# Shaping a nanobody against a response regulator

The target is a response regulator transcription factor from a bacterium of the Terrabacteria group, and the chain shown may be just one of its domains.

Target sequence: MSQILIIEDEPRIAAFLEKGLRKHGYETAIATDGAEALKMVQQESFDLLLLDLGLPVKDGWTVLKELKQTQQNVPNVIILTARADDSDRFNSVQLGAKDYITKPFRLNELISRVQSILAGQ

The site includes a helix bearing R12, I13 and F16, the E10 just before it, and a loop running from K103 to R106 into L107. The binder is a nanobody, numbered sequentially along its chain rather than by an antibody scheme.

Starting binder: QVQLVESGGGLVQPGGSLRLSCAASRSILSFIYTGWYRQAPGKERESVASHDSGGVTDYADSVKGRFTISRDNAKNTVYLQMNSLKPEDTAVYYCTTIDEEEESLSWGQGTQVTVSS

Predicted structure:
């Protein structure tokens, strides 16, 4: 069973994502800031990170950079964020993200992309 | 999928007021979360105000007492009343919603607010 870390500081959004992913058979954990997320990745194994770029304490770009610097096996990352410009998309590719999803989206669209990435493993 | 259109932004002097509107393309009765976010150039996106279906309203510390979130179900519109505006409030403002029936997370195109003398 694939384990997904949801990295999102807004509890109502995190709950929406968690409910949807669990309904489709995934295990989930939630980190509410970048520092918590990095700690959890060091302590547990995750198949996928859902990462909001605008995190408190340690922003999502910093999380990605530190993962590349400190982890031998970086989990798959889907960036999930509010509206972003082309530079955010370019930076996500440079840092090794597998997908970049801007809002708005329906839950089934997110699930389809998660399934696609994890099936490619 | 619900469409959200923000309006009401513009140029205003420090100390002024604006009311932002977020018009939804359908009924907002199934919205279980509505939030206002802002992003200034070169800065991270930040939550400004939110309201959930349980009646809980949250505001960023930087705007408490100055900003008020509200809604009009008959007009399918969510509002952000912004008073005592400061130059640091300059940003593009976005509304966002979670629709329980659609199982969707929606985000509008944004409206620019500029506070400058």
């Amino acid at each position: 069973m694939s384990q997904i870390l949801i990295i999102e500081d807004e509890p109502r959004i995190a709950a929406f994502l968690e409910k949807g992913l669990r309904k489709h058979g995934y295990e989930t954990a939630i980190a509410t800031d970048g520092a918590e997320a990095l700690k959890m990745v060091q302590q547990e194994s995750f198949d996928l990170l859902l990462l909001d770029l605008g995190l408190p304490v340690k922003d999502g770009w910093t999380v990605l950079k530190e993962l590349k610097q400190t982890q031998q096996n970086v989990p798959n990352v889907i960036i999930l964020t509010a509206r972003a410009d082309d530079s955010d998309r370019f930076n996500s590719v440079q840092l090794g993200a597998k997908d970049y999803i801007t809002k708005p989206f329906r839950l089934n669209e997110l699930i389809s992309r998660v399934q696609s990435i994890l099936a490619g493993q | 999928q619900v469409q959200l259109v923000e309006s009401g932004g513009g140029l205003v002097q420090p100390g002024g007021s604006l009311r932002l509107s977020c018009a939804a393309s359908r009924s907002i009765l199934s919205f279980i979360y509505t939030g206002w976010y802002r992003q200034a150039p070169g800065k991270e996106r930040e939550s400004v105000a939110s309201h959930d279906s349980g009646g809980v309203t949250d505001y960023a510390d930087s705007v408490k007492g100055r900003f008020t979130i509200s809604r009009d179900n008959a007009k399918n519109t969510v509002y952000l009343q912004m008073n005592s505006l400061k130059p640091e409030d300059t940003a593009v403002y976005y509304c966002t919603t979670i629709d329980e029936e659609e199982e969707s997370l929606s985000w509008g195109q944004g409206t620019q607010v500029t506070v400058s003398s």

Every structure and binding outcome here is predicted by computation, not measured. Each step is compared with the working design, the best one so far.

## CDR3 and its neighbouring loops

Step 1 makes one change to the binder: I to A at position 98. The predicted outcome for binding is a decline. This CDR3 isoleucine rests against target I13 and F16, whereas alanine reaches only F16. Contacts shift elsewhere too, but the likely cost is poorer coverage of a hydrophobic patch. I98 stays.

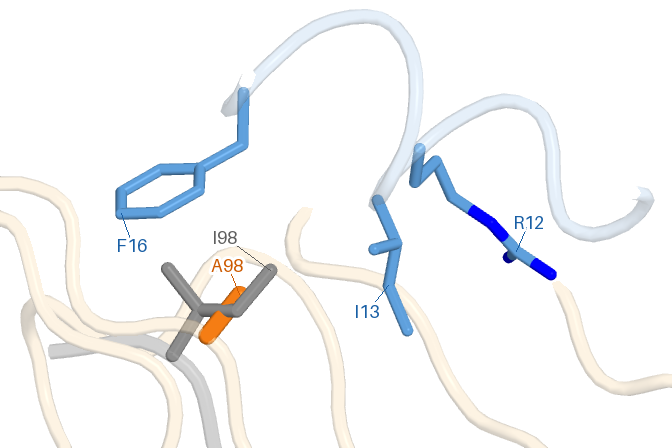
I to A at position 98 beside target R12, I13 and F16, with the old side chain gray, the new one orange and target residues blue. Each close-up shows one of several predicted models, with close polar atoms joined by dashes; the text follows the consensus of the predictions, so the two can differ.

In step 2, predicted binding under L to S at position 29, T to S at position 34 and E to G at position 100 is preserved. None of these CDR1 and CDR3 positions touches the target consistently, before or after, which probably explains the tolerance. The working design is unchanged.

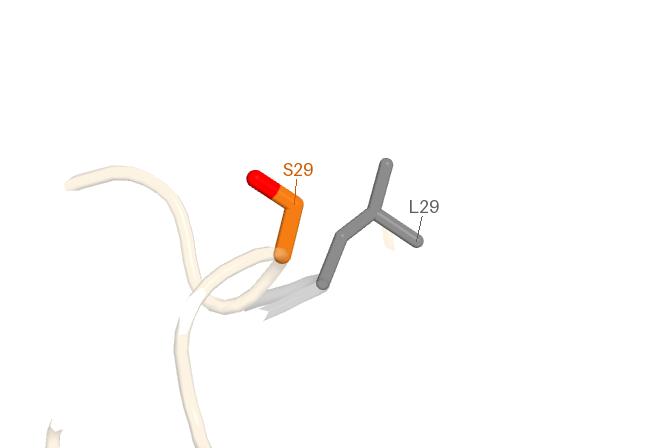
L to S at position 29, with no target residue near enough to draw.

Step 3 combines D to E at position 52, D to E at position 58 and I to P at position 98, which likely disfavors complex formation severely. Both CDR2 aspartates originally form salt bridges with target R12. Glutamate keeps their charge, while proline constrains the CDR3 backbone. The variant has no reliable placement on the target, so blame cannot be assigned, and it is dropped.

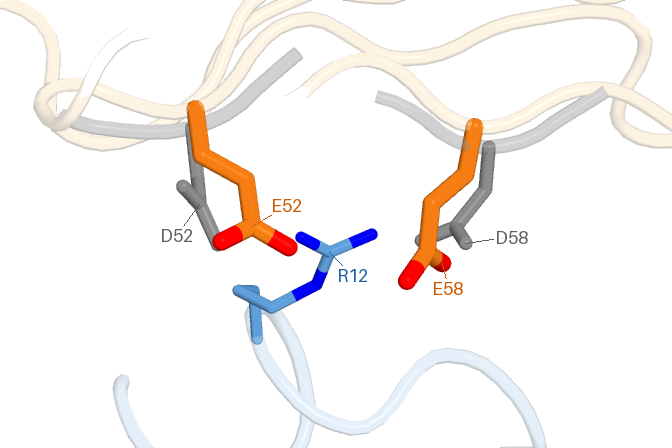
D to E at positions 52 and 58 near target R12, overlaid on the earlier pose.

## CDR3 between target F16 and R106

My guess for step 4 is that E to W at position 102, L to M at position 105 and S to K at position 106 greatly weaken binding. Binder E102 pairs with target R106, and binder L105 nestles among target I13, F16, K103 and F105. Losing an acid and adding a lysine may suit this basic loop poorly, but no dependable pose emerges to check. All three are discarded.

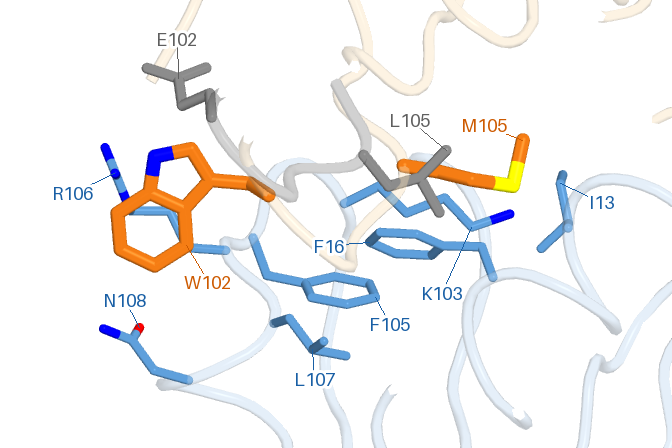
L to M at position 105 and E to W at position 102, overlaid on the earlier pose near target I13, F16, F105 and R106.

Step 5 alters the binder by E to Y at position 102. The computed outcome for binding is essentially no change. The salt bridge to target R106 disappears and tyrosine only grazes that arginine, so this charge pair seems dispensable. The working design keeps E102.

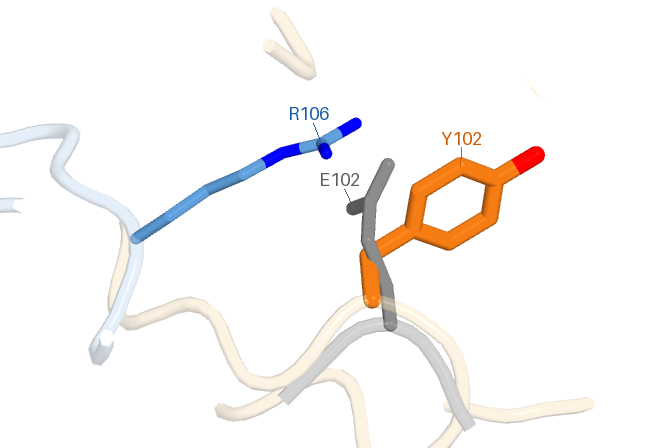
E to Y at position 102 beside target R106.

In step 6, modelled binding under S to Y at position 50, I to W at position 98 and L to M at position 105 is badly impaired. Binder S50 originally hydrogen-bonds to target R12, and the other two cover target I13 and F16. The new rings may crowd the helix, though the pose is too uncertain to say. None is kept.

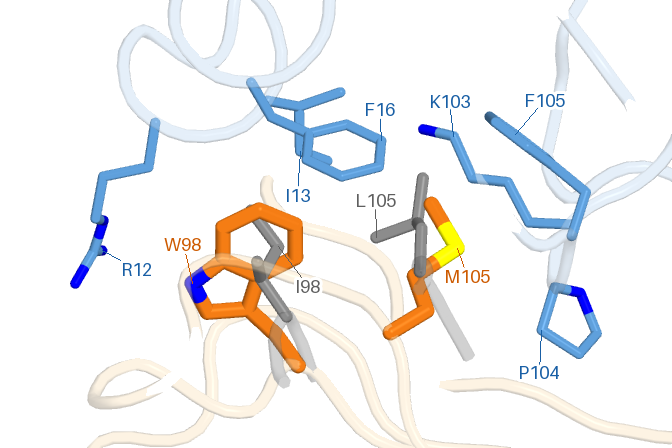
L to M at position 105 and I to W at position 98 near target R12, I13, F16 and F105.

Step 7, with D to P at position 58, I to D at position 98 and E to F at position 102, likely disfavors complex formation strongly. It removes acids facing target R12 and R106 and puts a charge where isoleucine meets nonpolar side chains. Any of these could contribute. No credible pose forms, and the set is dropped.

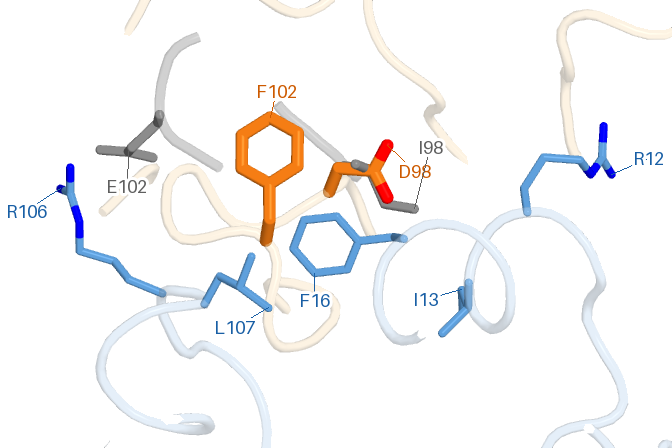
E to F at position 102 and I to D at position 98, overlaid on the earlier pose near target I13, F16 and R106.

For step 8, I expect that I to T at position 98 weakens binding greatly. Threonine is branched like isoleucine but shorter and polar, and the model no longer settles on a pose. Since the even smaller alanine costs less, a hydroxyl beside target I13 and F16 may be an added liability. I98 remains.

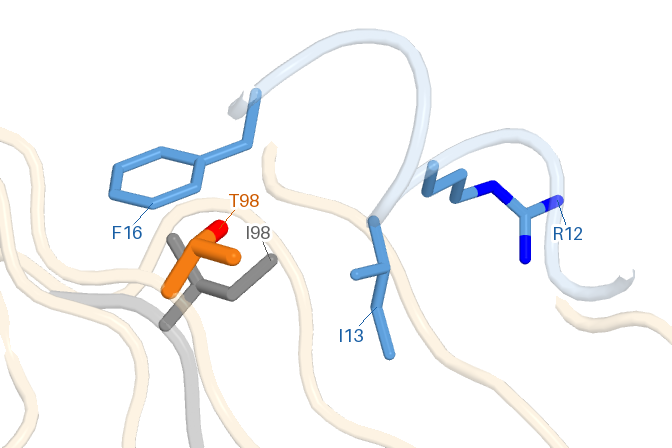
I to T at position 98 beside target R12, I13 and F16.

## Around the target's arginines

Step 9 changes the binder by D to E at position 58, E to Y at position 102 and S to E at position 104. The predicted outcome for binding is an improvement. Binder E58 keeps the salt bridge to target R12. Binder Y102 lies against target R106, while E104 adds a salt bridge to it where serine only made contact. Relocating the acid may help, but no replacement can be credited individually, and Y102 alone was neutral. All three enter the working design.

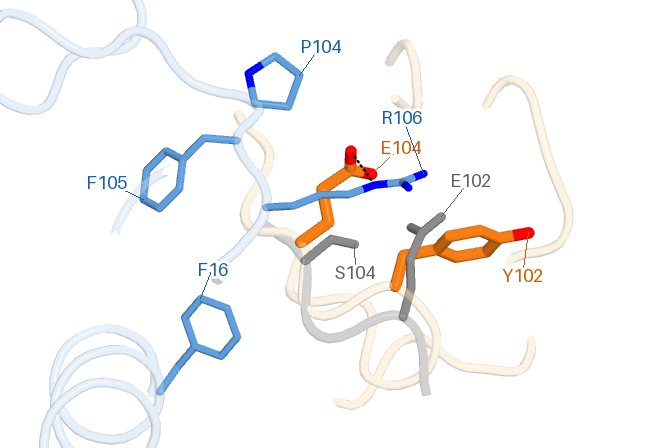
S to E at position 104 and E to Y at position 102 near target F16, P104, F105 and R106.

In step 10, predicted binding under Y to L at position 33, T to I at position 96 and E to N at position 103 is heavily impaired. In CDR1, leucine retains contact with target R12 but loses tyrosine's hydrogen bond to E10 and its packing on E10 and I13. Binder N103 keeps a backbone bond to target L107 but loses the salt bridge to K23. Binder I96 now meets target I13, while I98 loses it. The losses seem to dominate, and the variant is discarded.

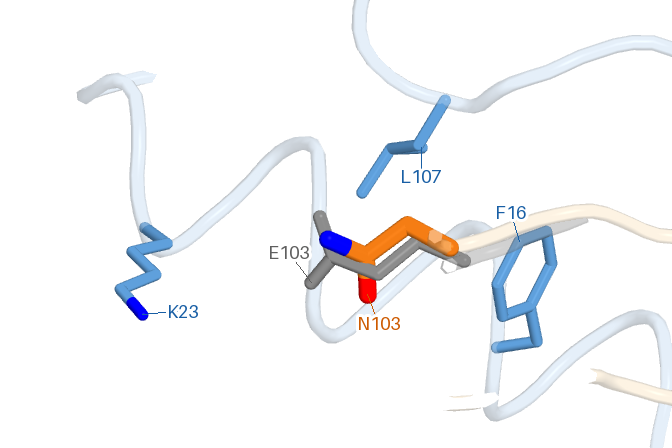
E to N at position 103 near target F16, K23 and L107.

Step 11 brings E to D at position 58, T to F at position 96 and E to W at position 104, likely disfavoring complex formation by a wide margin. Aspartate already paired with target R12 in the starting design, so suspicion falls on the rings: one replaces a threonine brushing target I13, the other the acid facing R106. No trustworthy pose is available to confirm this, and none is retained.

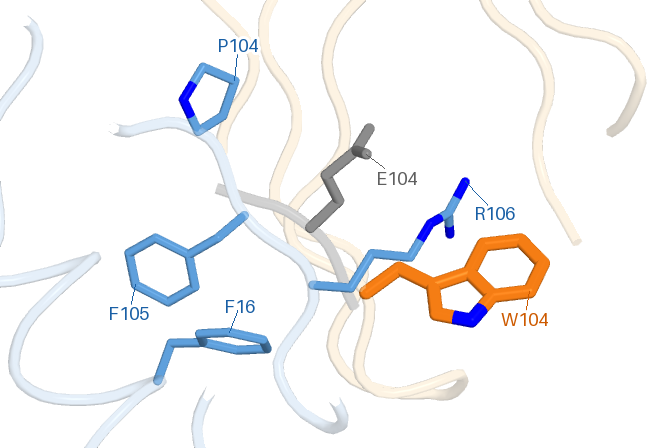
E to W at position 104 near target F16, P104, F105 and R106.

## Alongside target P104 and F105

My guess for step 12 is that S to E at position 50, L to K at position 105 and S to R at position 106 sharply weaken binding. Glutamate could in principle pair with target R12, but lysine brings charge into a largely nonpolar pocket, and arginine adds more near target K103. The model finds no convincing placement, and the working design stands.

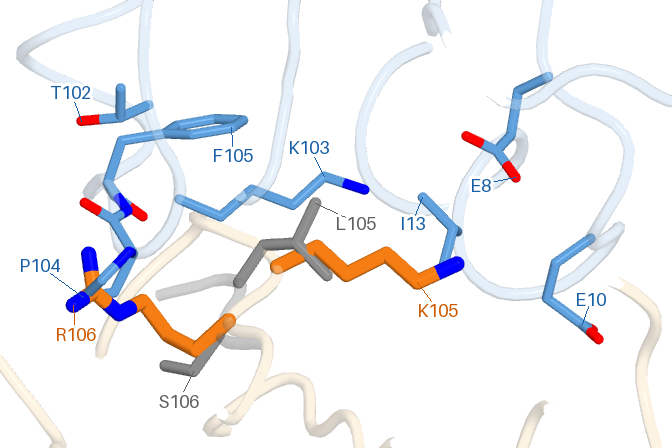
L to K at position 105 and S to R at position 106, overlaid on the earlier pose near target I13, K103, P104 and F105.

Step 13 edits the binder with E to P at position 58, L to F at position 105 and S to N at position 106. The computed outcome for binding is a steep decline. Phenylalanine keeps leucine's partners, and asparagine, like serine, just brushes target P104. Proline forfeits the salt bridge to target R12, and binder Y33 loses its packing on target E10. These losses are plausible causes, though not isolated ones. The set is dropped.

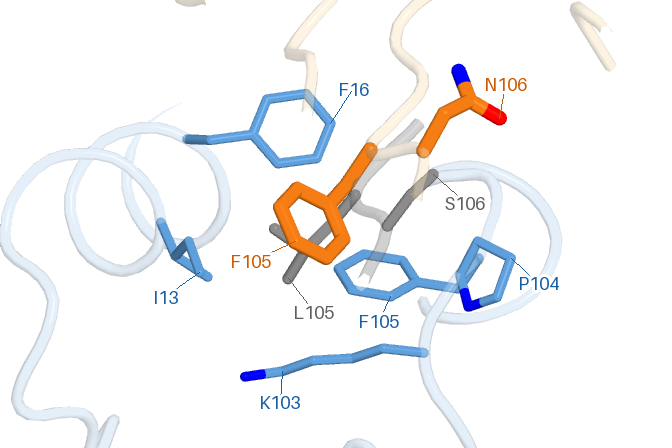
L to F at position 105 and S to N at position 106 near target I13, F16, P104 and F105.

In step 14, modelled binding under S to P at position 106 is severely impaired. Serine hardly meets target P104, yet proline leaves no reliable pose. Its ring may distort the backbone next door, where binder residue 105 hydrogen-bonds to the backbone of target F105. Proline is not kept.

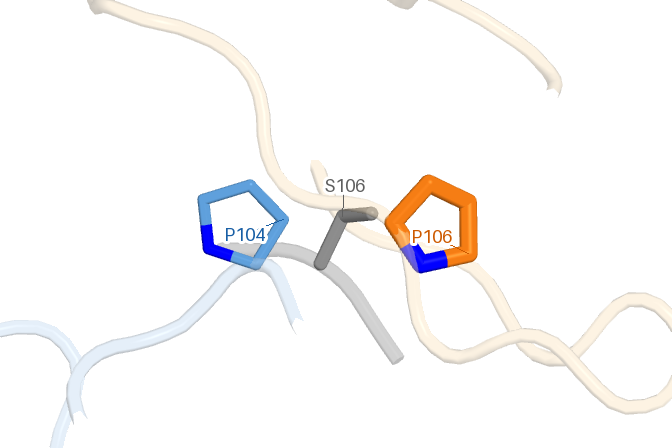
S to P at position 106 beside target P104.

Step 15, S to G at position 106, likely favors complex formation. Contact with target P104 stays marginal, while binder I98 gains target R12 and binder L105 loses target F16. These shifts do not clearly explain the gain; given the proline result, backbone freedom may matter here. G106 joins the working design.

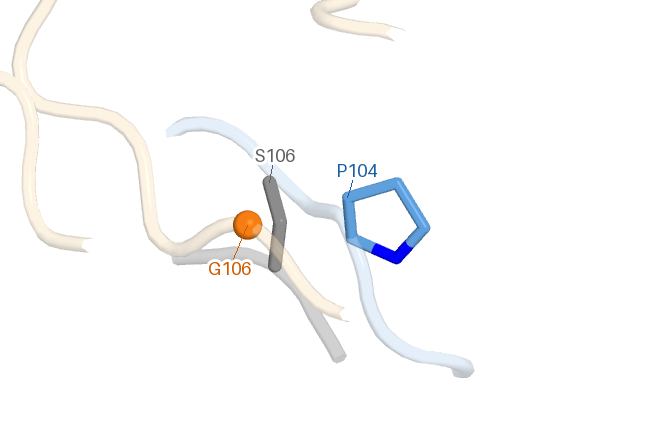
S to G at position 106 beside target P104.

For step 16, I expect that T to V at position 34, V to G at position 56 and L to V at position 105 strengthen binding. Position 34 stays clear of the target, and position 56 gives up a faint touch on target R12. Binder V105 keeps leucine's contacts and regains target F16. Binder E103 trades its salt bridge with target K23 for packing on F16, and framework Q1 and R45 gain hydrogen bonds to the backbones of target P104 and G54, respectively. Compact valine may let the binder seat better, but the credit belongs to the group. All three are carried forward.

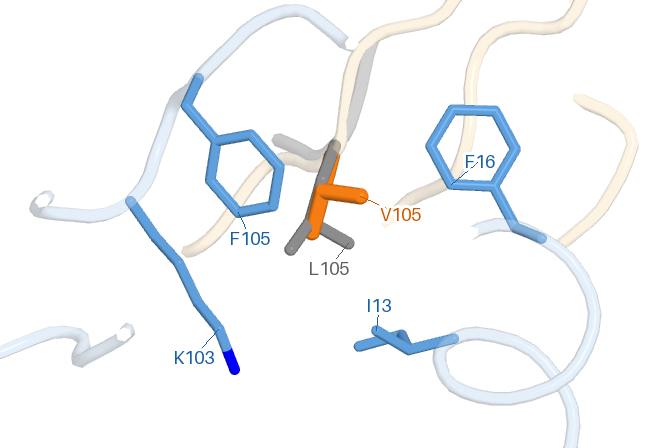
L to V at position 105 among target I13, F16, K103 and F105.

## The flanks of the hydrophobic patch

Step 17 makes one change to the binder: D to S at position 52. The predicted outcome for binding is about the same. Serine loses the salt bridge and only skims target R12, but binder S50 and E58 remain, perhaps making another partner redundant. The working design keeps its aspartate.

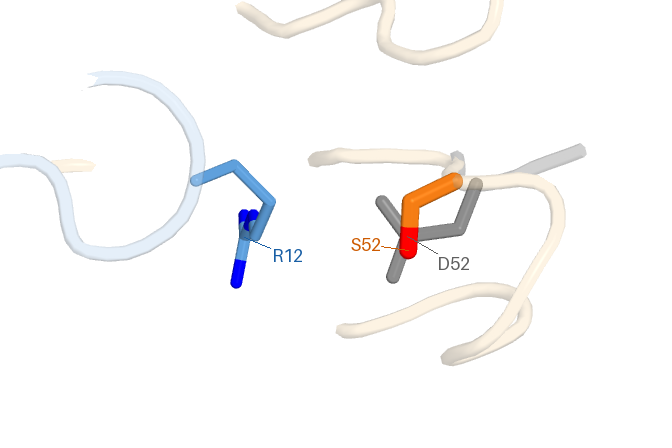
D to S at position 52 beside target R12.

In step 18, predicted binding under E to K at position 104 is greatly impaired. Lysine touches target P104 and R106, but a salt bridge gives way to neighbouring positive charges, a likely source of repulsion. Binder Q1 also loses target P104, and binder Y37 its packing on target E10. E104 stays.

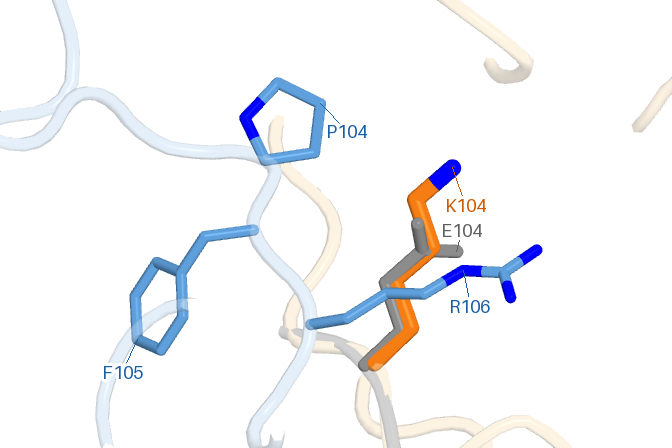
E to K at position 104 near target P104, F105 and R106.

Step 19, with Y to K at position 33, I to V at position 98 and Y to R at position 102, likely disfavors complex formation strongly. It removes the ring that hydrogen-bonds to target E10, shortens the side chain covering I13 and F16, and sets positive charges near target R12 and R106. With no dependable pose, these possible causes remain entangled. The variant is dropped.

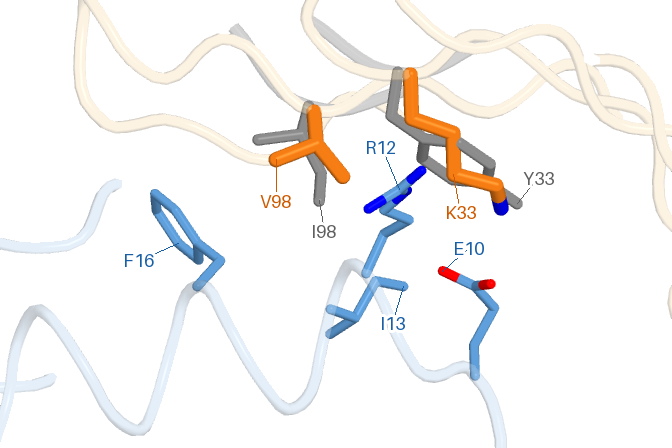
I to V at position 98 and Y to K at position 33 near target E10, R12, I13 and F16.

## The whole interface

The best design overall comes from step 16 and carries the replacements of steps 9, 15 and 16. It is predicted to bind far better than the start, with a confidently modelled interface.

Final binder: QVQLVESGGGLVQPGGSLRLSCAASRSILSFIYVGWYRQAPGKERESVASHDSGGGTEYADSVKGRFTISRDNAKNTVYLQMNSLKPEDTAVYYCTTIDEEYEEVGWGQGTQVTVSS

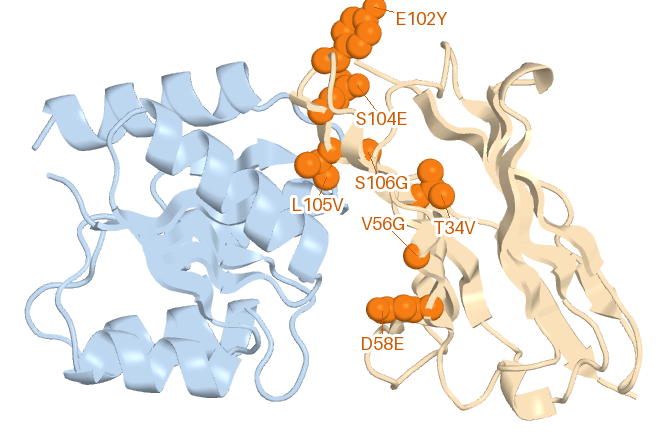
The final complex, with the target pale blue, the binder pale orange and side chains that differ from the start as orange spheres.

The predictions favor a nonpolar centre, with binder I98 and V105 covering target I13 and F16. Binder residues 103 and 105 form backbone hydrogen bonds to target L107 and F105, and glycine is preferred beside them at binder position 106.

Around that centre, they favor acidic or polar partners for the target's arginines: binder S50 and E58 for R12, and E104, alongside Y102, for R106. The salt bridges from binder positions 52 and 102 each appear dispensable. Binder Y33 and Y37 hydrogen-bond to target E10. In the framework, R45 pairs with target D9 and D52, and W107 rests on target A82 and K103, though neither is tested by replacement.

The clearest things to avoid, according to the predictions, are alanine or threonine at binder position 98, lysine at 104 and proline at 106. Bulky or charged replacements at 98 and 105 also look unfavorable, though they appear only in combination with other changes.